Fitting an antibody to a putative pre-16S rRNA nuclease

A surface that mixes exposed hydrocarbon with charged side chains poses a double problem: a binder has to cover the greasy parts without leaving the charges cut off from water and short of partners. The site studied here, on a bacterial putative pre-16S rRNA nuclease, was such a surface, and the binder was an antibody Fv. All structures and binding effects described here were predicted by a model, and none is an experimental result.

Target sequence: MGRALAIDYGRKRCGVAVTDPARIIASPLLTVPSGELEAFLREYIPQENVTDVIIGYPVTMNNLPSESVKYIDPFIARFRKIFPEIPLHLADERFTSQMALQTMIEGGVSKSGRRDKGMADRISASIILQSWLTGRENKNRN

Starting heavy and light variable domains: VH: QVQLVQSGAEVKKPGASVKVSCKASGYTFKFFAAHWVRQAPGQGLEWMGYILAVSGETKYNEKFKGKATMTSDTSASTAYMELSSLRSDDTAVYYCARSSPHSPFYMAYWGQGTTVTVSS VL: DIVMTQSPSTLSASVGDRVTITCKASQSIIIFLAWYQQKPGKAPKLLISDASTLESGVPSRFSGSGSGTEFTLTISSLQPDDFATYFCQQDFLGIATFGQGTKLEIK

Co-folded model of the target and the binder:
């Protein structure tokens, strides 16, 4: 089984998380400038045998488009062109930034460390990925 | 093949500074964190911090803030660590290490170490 | 900060023995623990990641187990090449911390 990879896509920065090959644990991997994400994926995906990719997709509670859709949608289209054989899953990200902050507080990250936006981004990606793993596990049981 | 080759041993006087280099090959340097780890004579390993060249992100162990400065040169695939205001208790072997492909904090590949000796 | 405590500090054993080294975390780190081997004058070598995953090229006599706050490294049949110092390291939430090390001496 190949790894799963999740992206918390932002205008300037993207958080990336990956699983182990058995897909038991989702872990934060890195934060990369958005302009570097494609170059990273072109190298990492084949090298680490990534077979599923998950991207956070903004769905507002009021059904209003978020500002991030303007740059997420072009990336989704480009990803499907570059990696047509790799499923790209869209995941609800409405609360991931808030949950990432809470995770850092519960893990004892200092107040100055919690201002590390790169850490927050990759923790948000790991939350997206863990939620997707949990959702697949429930489907398989049914 | 992943390789990390560090600069040679240094002997310094107290109050001086030193800059250790770590040249990487066999991978795309900017996409993996370069860690620095200290080992004083007869002592254990101490994580000092990392730099991720693709973003310029740095993280320092609080113990080494103000003492160590981590930089990189992506075009040369080289990480640097500078120690300032050297004291005799900065005498140690300094390792660079590359992160694991699945975790930024497992150190999968190591340089040979650079001995820094601070003596009066 | 998460404190990693290894036991014992020094372990003497004979070739062929089964040895176990323990590492305790001051709070749960789930499975985010690595084991390293270091021989005199050499850089550390990553043996085990994620508590139990054996790194490529590491002999199968090495194994890791544990979760939460307690972890073990086991060598099932000690060989002369295993004379070294062993370190655990946590990587939970962005700060790496090493244990103080366990020196394995061959009788």
């Amino acid at each position: 089984m190949g790894r799963a990879l999740a992206i918390d896509y932002g205008r300037k920065r993207c958080g990336v998380a990956v699983t182990d090959p058995a897909r038991i644990i989702a872990s934060p991997l890195l934060t990369v400038p958005s302009g570097e994400l494609e170059a990273f994926l072109r190298e990492y995906i084949p090298q680490e045998n990534v077979t599923d990719v998950i991207i956070g997709y903004p769905v507002t509670m009021n059904n209003l488009p978020s500002e991030s859709v303007k740059y997420i949608d072009p990336f989704i289209a480009r990803f499907r062109k570059i990696f047509p054989e790799i499923p790209l899953h869209l995941a609800d990200e409405r609360f991931t930034s808030q949950m990432a902050l809470q995770t850092m507080i519960e893990g004892g990250v200092s107040k100055s460390g919690r201002r590390d936006k790169g850490m927050a981004d990759r923790i948000s990606a790991s939350i997206i990925l863990q939620s997707w793993l949990t959702g697949r596990e429930n489907k398989n049981r049914n | 093949q992943v390789q990390l080759v560090q600069s040679g041993a240094e002997v310094k006087k107290p109050g001086a500074s030193v800059k250790v280099s770590c040249k990487a090959s066999g991978y795309t340097f900017k996409f993996f964190a370069a860690h620095w780890v200290r080992q004083a004579p007869g002592q254990g390993l101490e994580w000092m911090g990392y730099i991720l060249a693709v973003s310029g992100e740095t993280k320092y162990n609080e113990k080494f803030k103000g003492k160590a400065t981590m930089t990189s040169d992506t075009s040369a695939s080289t990480a640097y660590m500078e120690l300032s205001s050297l004291r005799s208790d900065d005498t140690a072997v300094y390792y660079c290490a590359r992160s694991s492909p699945h975790s930024p904090f497992y150190m999968a590949y190591w340089g040979q170490g650079t001995t820094v000796t601070v003596s009066s | 900060d998460i404190v990693m405590t290894q036991s014992p500090s020094t372990l003497s054993a004979s070739v062929g023995d089964r040895v176990t080294i323990t590492c305790k975390a001051s709070q749960s780190i789930i499975i985010f623990l690595a084991w390293y081997q270091q021989k005199p004058g050499k850089a550390p070598k990553l043996l085990i990641s994620d508590a139990s995953t054996l790194e490529s090229g590491v002999p199968s006599r090495f194994s890791g187990s544990g979760s939460g706050t307690e972890f073990t490294l086991t060598i099932s049949s000690l060989q002369p090449d295993d004379f070294a110092t062993y370190f655990c390291q946590q990587d939970f939430l962005g700060i790496a911390t090493f244990g103080q090390g366990t020196k394995l001496e061959i009788k």

Residues were numbered sequentially along each chain. At the start, heavy Lys30, Glu57 and Lys59 formed salt bridges with target Glu36, Arg122 and Asp116, respectively, while heavy Phe31 lay against target Ala39 and Phe40. The light chain covered target Ile25 and Gly107. Each variant was built from and compared with the reference, meaning the best design up to that point.

The first variant combined heavy S55T, heavy S103K and light F32P, and predicted binding was reduced. In the reference, heavy Ser55 rested on target Pro33, heavy Ser103 grazed target Leu29, and light Phe32 covered target Ile25. The model could not place the variant reliably, and no single swap could be blamed.

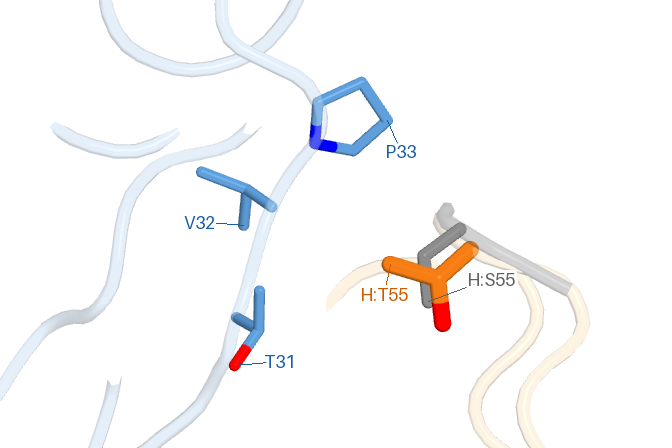
Heavy S55T, with the old side chain in gray, the new one in orange, and target Thr31, Val32 and Pro33 in blue. In every panel, a dashed line is a polar contact in that particular model; only those that persist from model to model count as bonds in the text.

Light I31R, in CDR-L1, improved predicted binding and became the reference. Isoleucine had pressed against target Ile25, which arginine only brushed, while light Leu93 gained contacts with target Met104 and Ile123. The benefit may have come from a shift in how the light chain sat, since the local contact did not explain it.

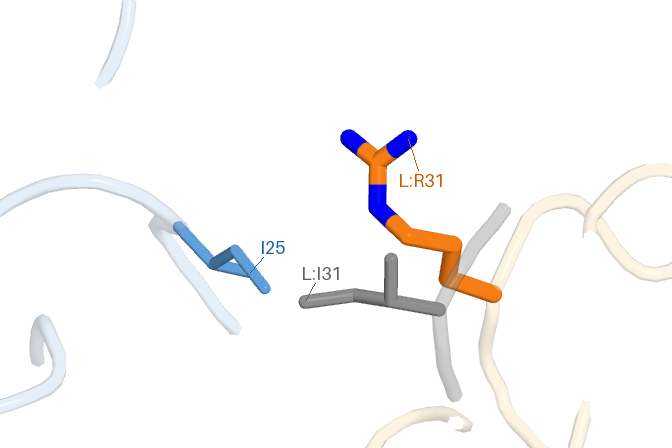
Light I31R beside target Ile25.

With light L93G, in CDR-L3, predicted binding was essentially unchanged. Leucine had lain against target Met104, Gly107, Val109 and Ile123, whereas glycine scarcely reached Val109. Heavy Thr28 and Leu52 also lost their packing against target Glu43 and Leu30. Those contacts apparently added little net benefit, though the reference kept its leucine.

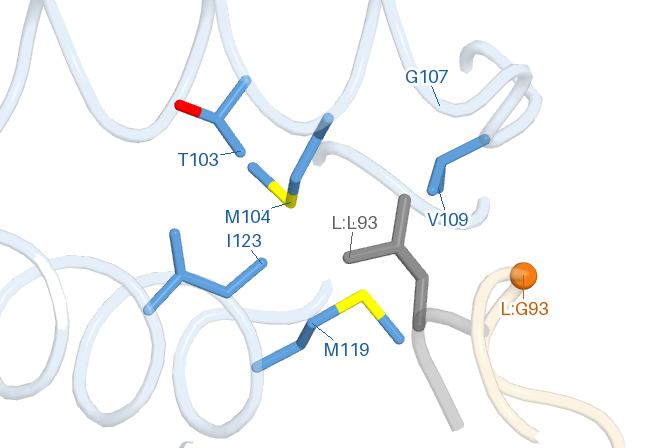
Light L93G with target Met104, Gly107, Val109 and Ile123.

Next door, light G94Q was favored by the calculation and carried forward. Glycine had made only glancing contact with target Met119. Glutamine lay along target Arg122 and hydrogen-bonded to it, a plausible source of the gain because an amide oxygen is a good acceptor for arginine.

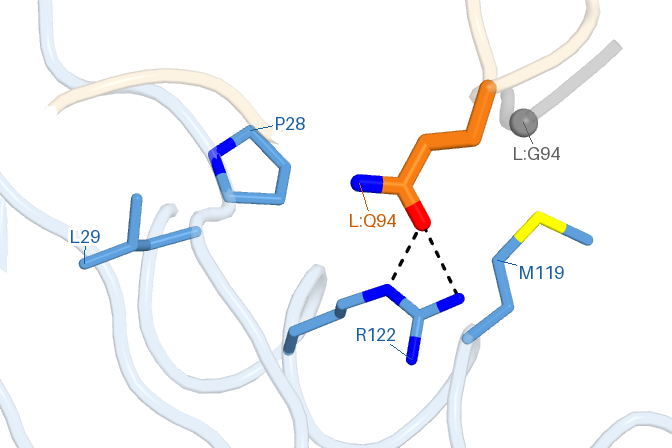
Light G94Q near target Pro28, Leu29, Met119 and Arg122.

Heavy S55R, in CDR-H2, was predicted to diminish binding sharply. Serine had fitted against target Pro33, but with arginine the model found no dependable arrangement of the complex. A long, charged side chain may have been too much for that space.

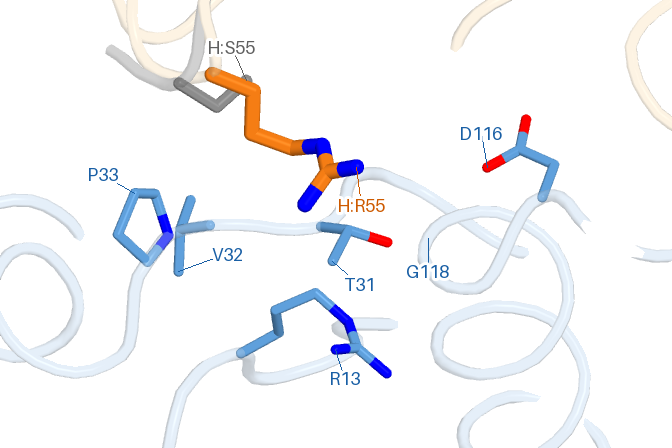
Heavy S55R with target Arg13, Pro33, Asp116 and their neighbors.

Heavy I50 in place of tyrosine, the CDR-H2 swap Y50I, made the antibody far less likely to bind, by the model. The tyrosine had hydrogen-bonded to target Arg122 at the start but only skimmed it in the current reference, and the variant's placement was uncertain. So faint a contact did not explain the loss; perhaps the ring also supported the surrounding antibody loops.

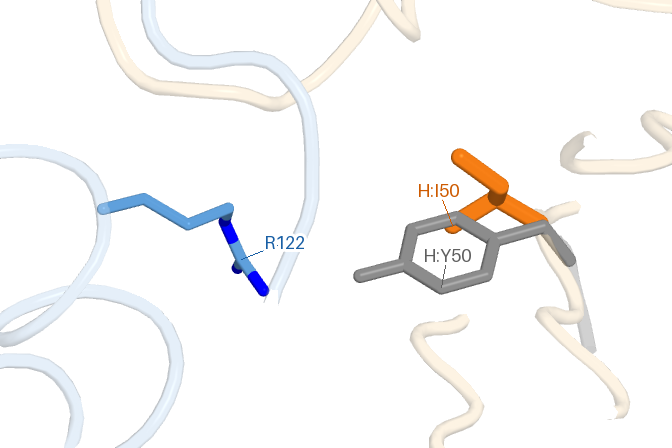
Heavy Y50I beside target Arg122.

Heavy S55N was computed to be unfavorable. Asparagine preserved serine's contact with target Pro33 and even added a hydrogen bond to the backbone of target Thr31. A new hydrogen bond has to repay the cost of removing water from both partners, and this one may not have. The results at heavy position 55 were consistent with a preference for small serine.

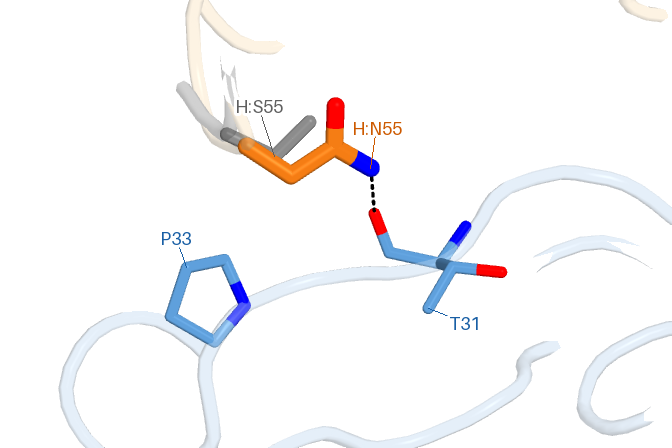
Heavy S55N with target Thr31 and Pro33.

Light R31Q reduced predicted binding. Arginine by now sat against target Ile25, and glutamine did the same, so the contacts offered no explanation. Since arginine had outperformed both a hydrophobic and a neutral polar residue, its positive charge or its reach may have mattered.

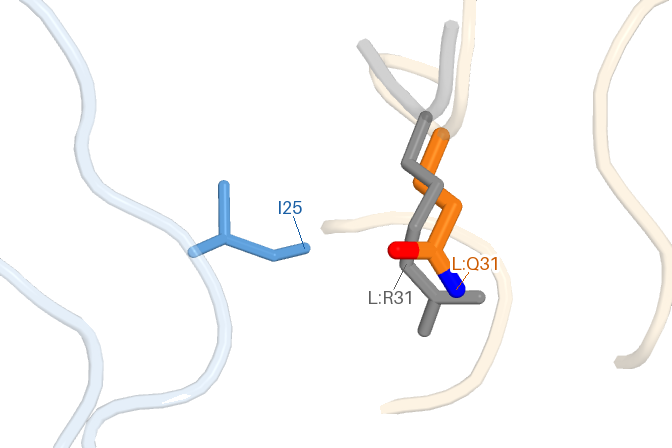
Light R31Q next to target Ile25.

In CDR-H3, heavy P104L was predicted to boost binding and joined the reference. Proline had rested on target Leu29; leucine instead met target Arg122, and light Gln94 gained contact with target Met119. Arginine has a hydrocarbon stem that can suit a leucine, and removing proline's ring may also have let the loop settle differently.

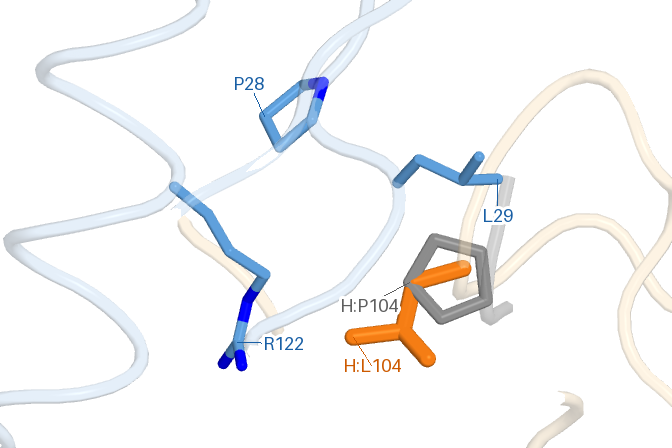
Heavy P104L among target Pro28, Leu29 and Arg122.

The calculation strongly disfavored heavy K30S, in CDR-H1. Lysine had formed a salt bridge with target Glu36, while the short, neutral serine kept no lasting contact with the target. Loss of that charge pair was the simplest explanation.

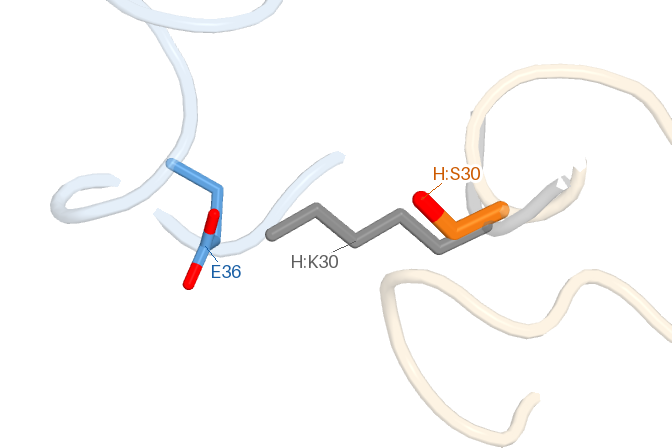
Heavy K30S opposite target Glu36.

A variant carrying heavy L52P, heavy S103I and light L93V showed greatly reduced predicted binding. Heavy Leu52 had lightly touched target Leu30 and Thr31, heavy Ser103 had skirted target Ser27 to Leu29, and light Leu93 had covered target Thr103, Met104, Gly107 and Val109. No trustworthy complex emerged. Proline might have distorted CDR-H2, but the effects of the swaps could not be separated.

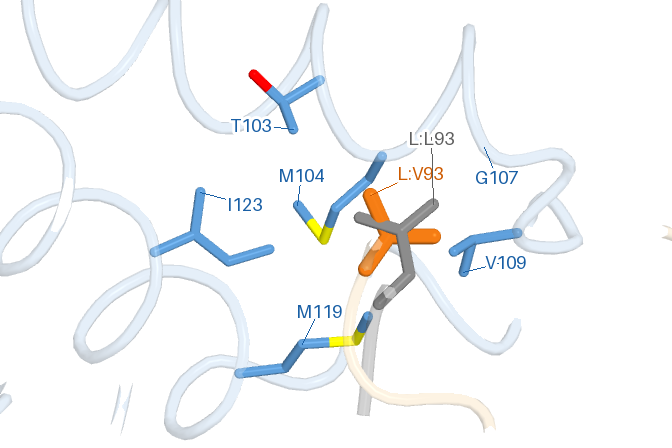
Light L93V with target Thr103, Met104, Gly107 and Val109.

Light Q94N left the antibody less likely to bind, by the model. Glutamine had contacted target Pro28, Met119 and Arg122, hydrogen-bonding to the last. The shorter asparagine kept that bond and the Met119 contact and added a bond to target Asp116, while light Leu93 picked up target Ile123. The lost packing against target Pro28 and Arg122 may have outweighed these additions.

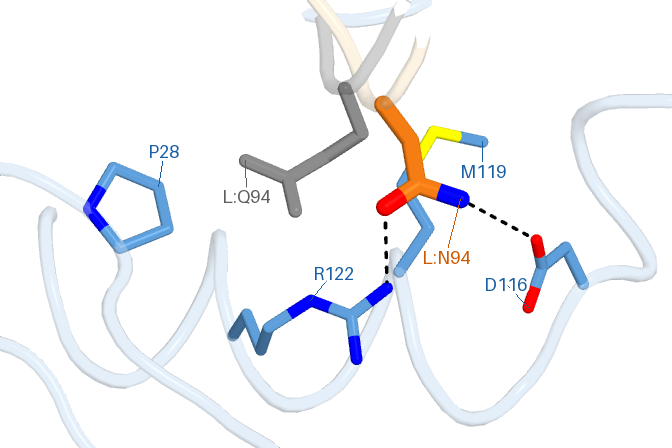
Light Q94N among target Pro28, Asp116, Met119 and Arg122.

Heavy H102R, in CDR-H3, left predicted binding about the same, so histidine stayed. It had hydrogen-bonded to target Arg3 and leaned on target Asp20. Arginine lay against target Thr19 and Asp20 and bonded to target Ser27 and the backbones of Val18 and Ile25. However, it brought a positive charge close to target Arg3, and heavy Leu104 lost contact with target Arg122, so gains and costs may have cancelled.

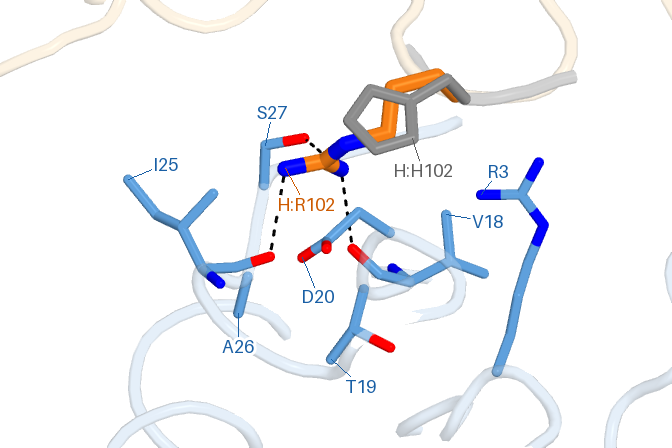
Heavy H102R with target Arg3, Val18, Asp20, Ile25 and Ser27.

Heavy P101S, in the same loop, was computed to be favorable and was kept. Serine retained proline's backbone hydrogen bond to target Tyr44 and its contact with target Glu48. It also hydrogen-bonded to that glutamate, which proline could not do, and heavy His102 gained contact with target Ser27. Giving the carboxylate a donor at no cost in packing probably helped.

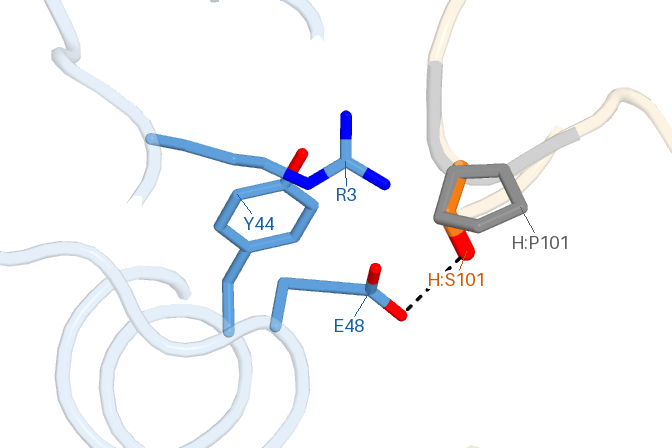
Heavy P101S near target Arg3, Tyr44 and Glu48.

Light Q94M was disfavored by the calculation. In this comparison glutamine only grazed target Val109 and Met119, and methionine just the latter, so the contacts explained little. Methionine lacked the amide that had reached target Arg122 in other modelled complexes, though that bond was evidently not constant.

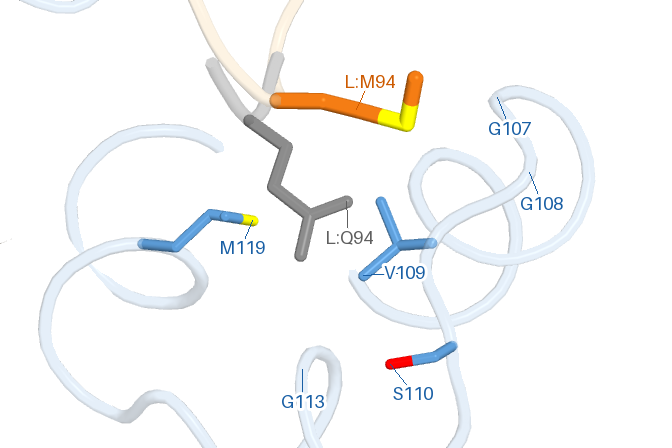
Light Q94M with target Val109, Met119 and nearby residues.

Together, heavy S103A, light F32H and light T53Y improved predicted binding, and all were retained. Heavy Ala103 brushed target Ser27 to Leu29 as serine had, and light His32 took over phenylalanine's contact with target Ile25. In CDR-L2, light Tyr53 reached target Pro21, where threonine had made no stable contact, while heavy His102 lost its hydrogen bond and packing with target Ser27. Aromatic rings often sit well against proline, but no variant isolated that swap.

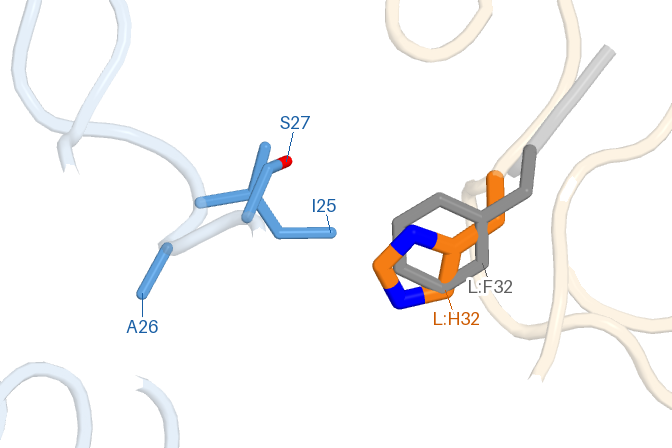
Light F32H beside target Ile25, Ala26 and Ser27.

That variant was the best overall, with predicted binding greatly improved over the start. It carried heavy P101S, S103A and P104L, and light I31R, F32H, T53Y and G94Q, and the model placed it on the target with confidence.

Final design: VH: QVQLVQSGAEVKKPGASVKVSCKASGYTFKFFAAHWVRQAPGQGLEWMGYILAVSGETKYNEKFKGKATMTSDTSASTAYMELSSLRSDDTAVYYCARSSSHALFYMAYWGQGTTVTVSS VL: DIVMTQSPSTLSASVGDRVTITCKASQSIIRHLAWYQQKPGKAPKLLISDASYLESGVPSRFSGSGSGTEFTLTISSLQPDDFATYFCQQDFLQIATFGQGTKLEIK

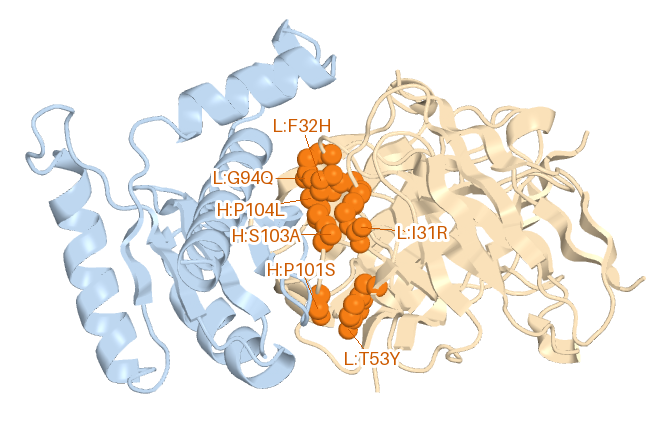
The whole final complex, with the target in pale blue, the binder in pale orange, and side chains that differ from the start as orange spheres.

On the heavy chain, the predictions favored lysine at 30 to pair with target Glu36, tyrosine at 50, a small serine at 55 against target Pro33, a hydrogen-bond donor at 101 for target Glu48, and leucine at 104 beside target Arg122. Heavy Thr28, Phe31, Val54 and Glu57 also carried the modelled interface but were never varied. On the light chain, they favored arginine at 31 and glutamine at 94, an amide long enough to span target Pro28 and Arg122. Light His32 and Tyr53 were supported only as a set with heavy Ala103.

The predictions argued against enlarging heavy Ser55, giving up the salt bridge of heavy Lys30, trading heavy Tyr50 for isoleucine, or making light Gln94 shorter or nonpolar. New prolines in the loops were suspect, although tested only in combination. Extra hydrogen bonds alone were a poor guide, and seemed most useful when they preserved packing and kept like charges apart.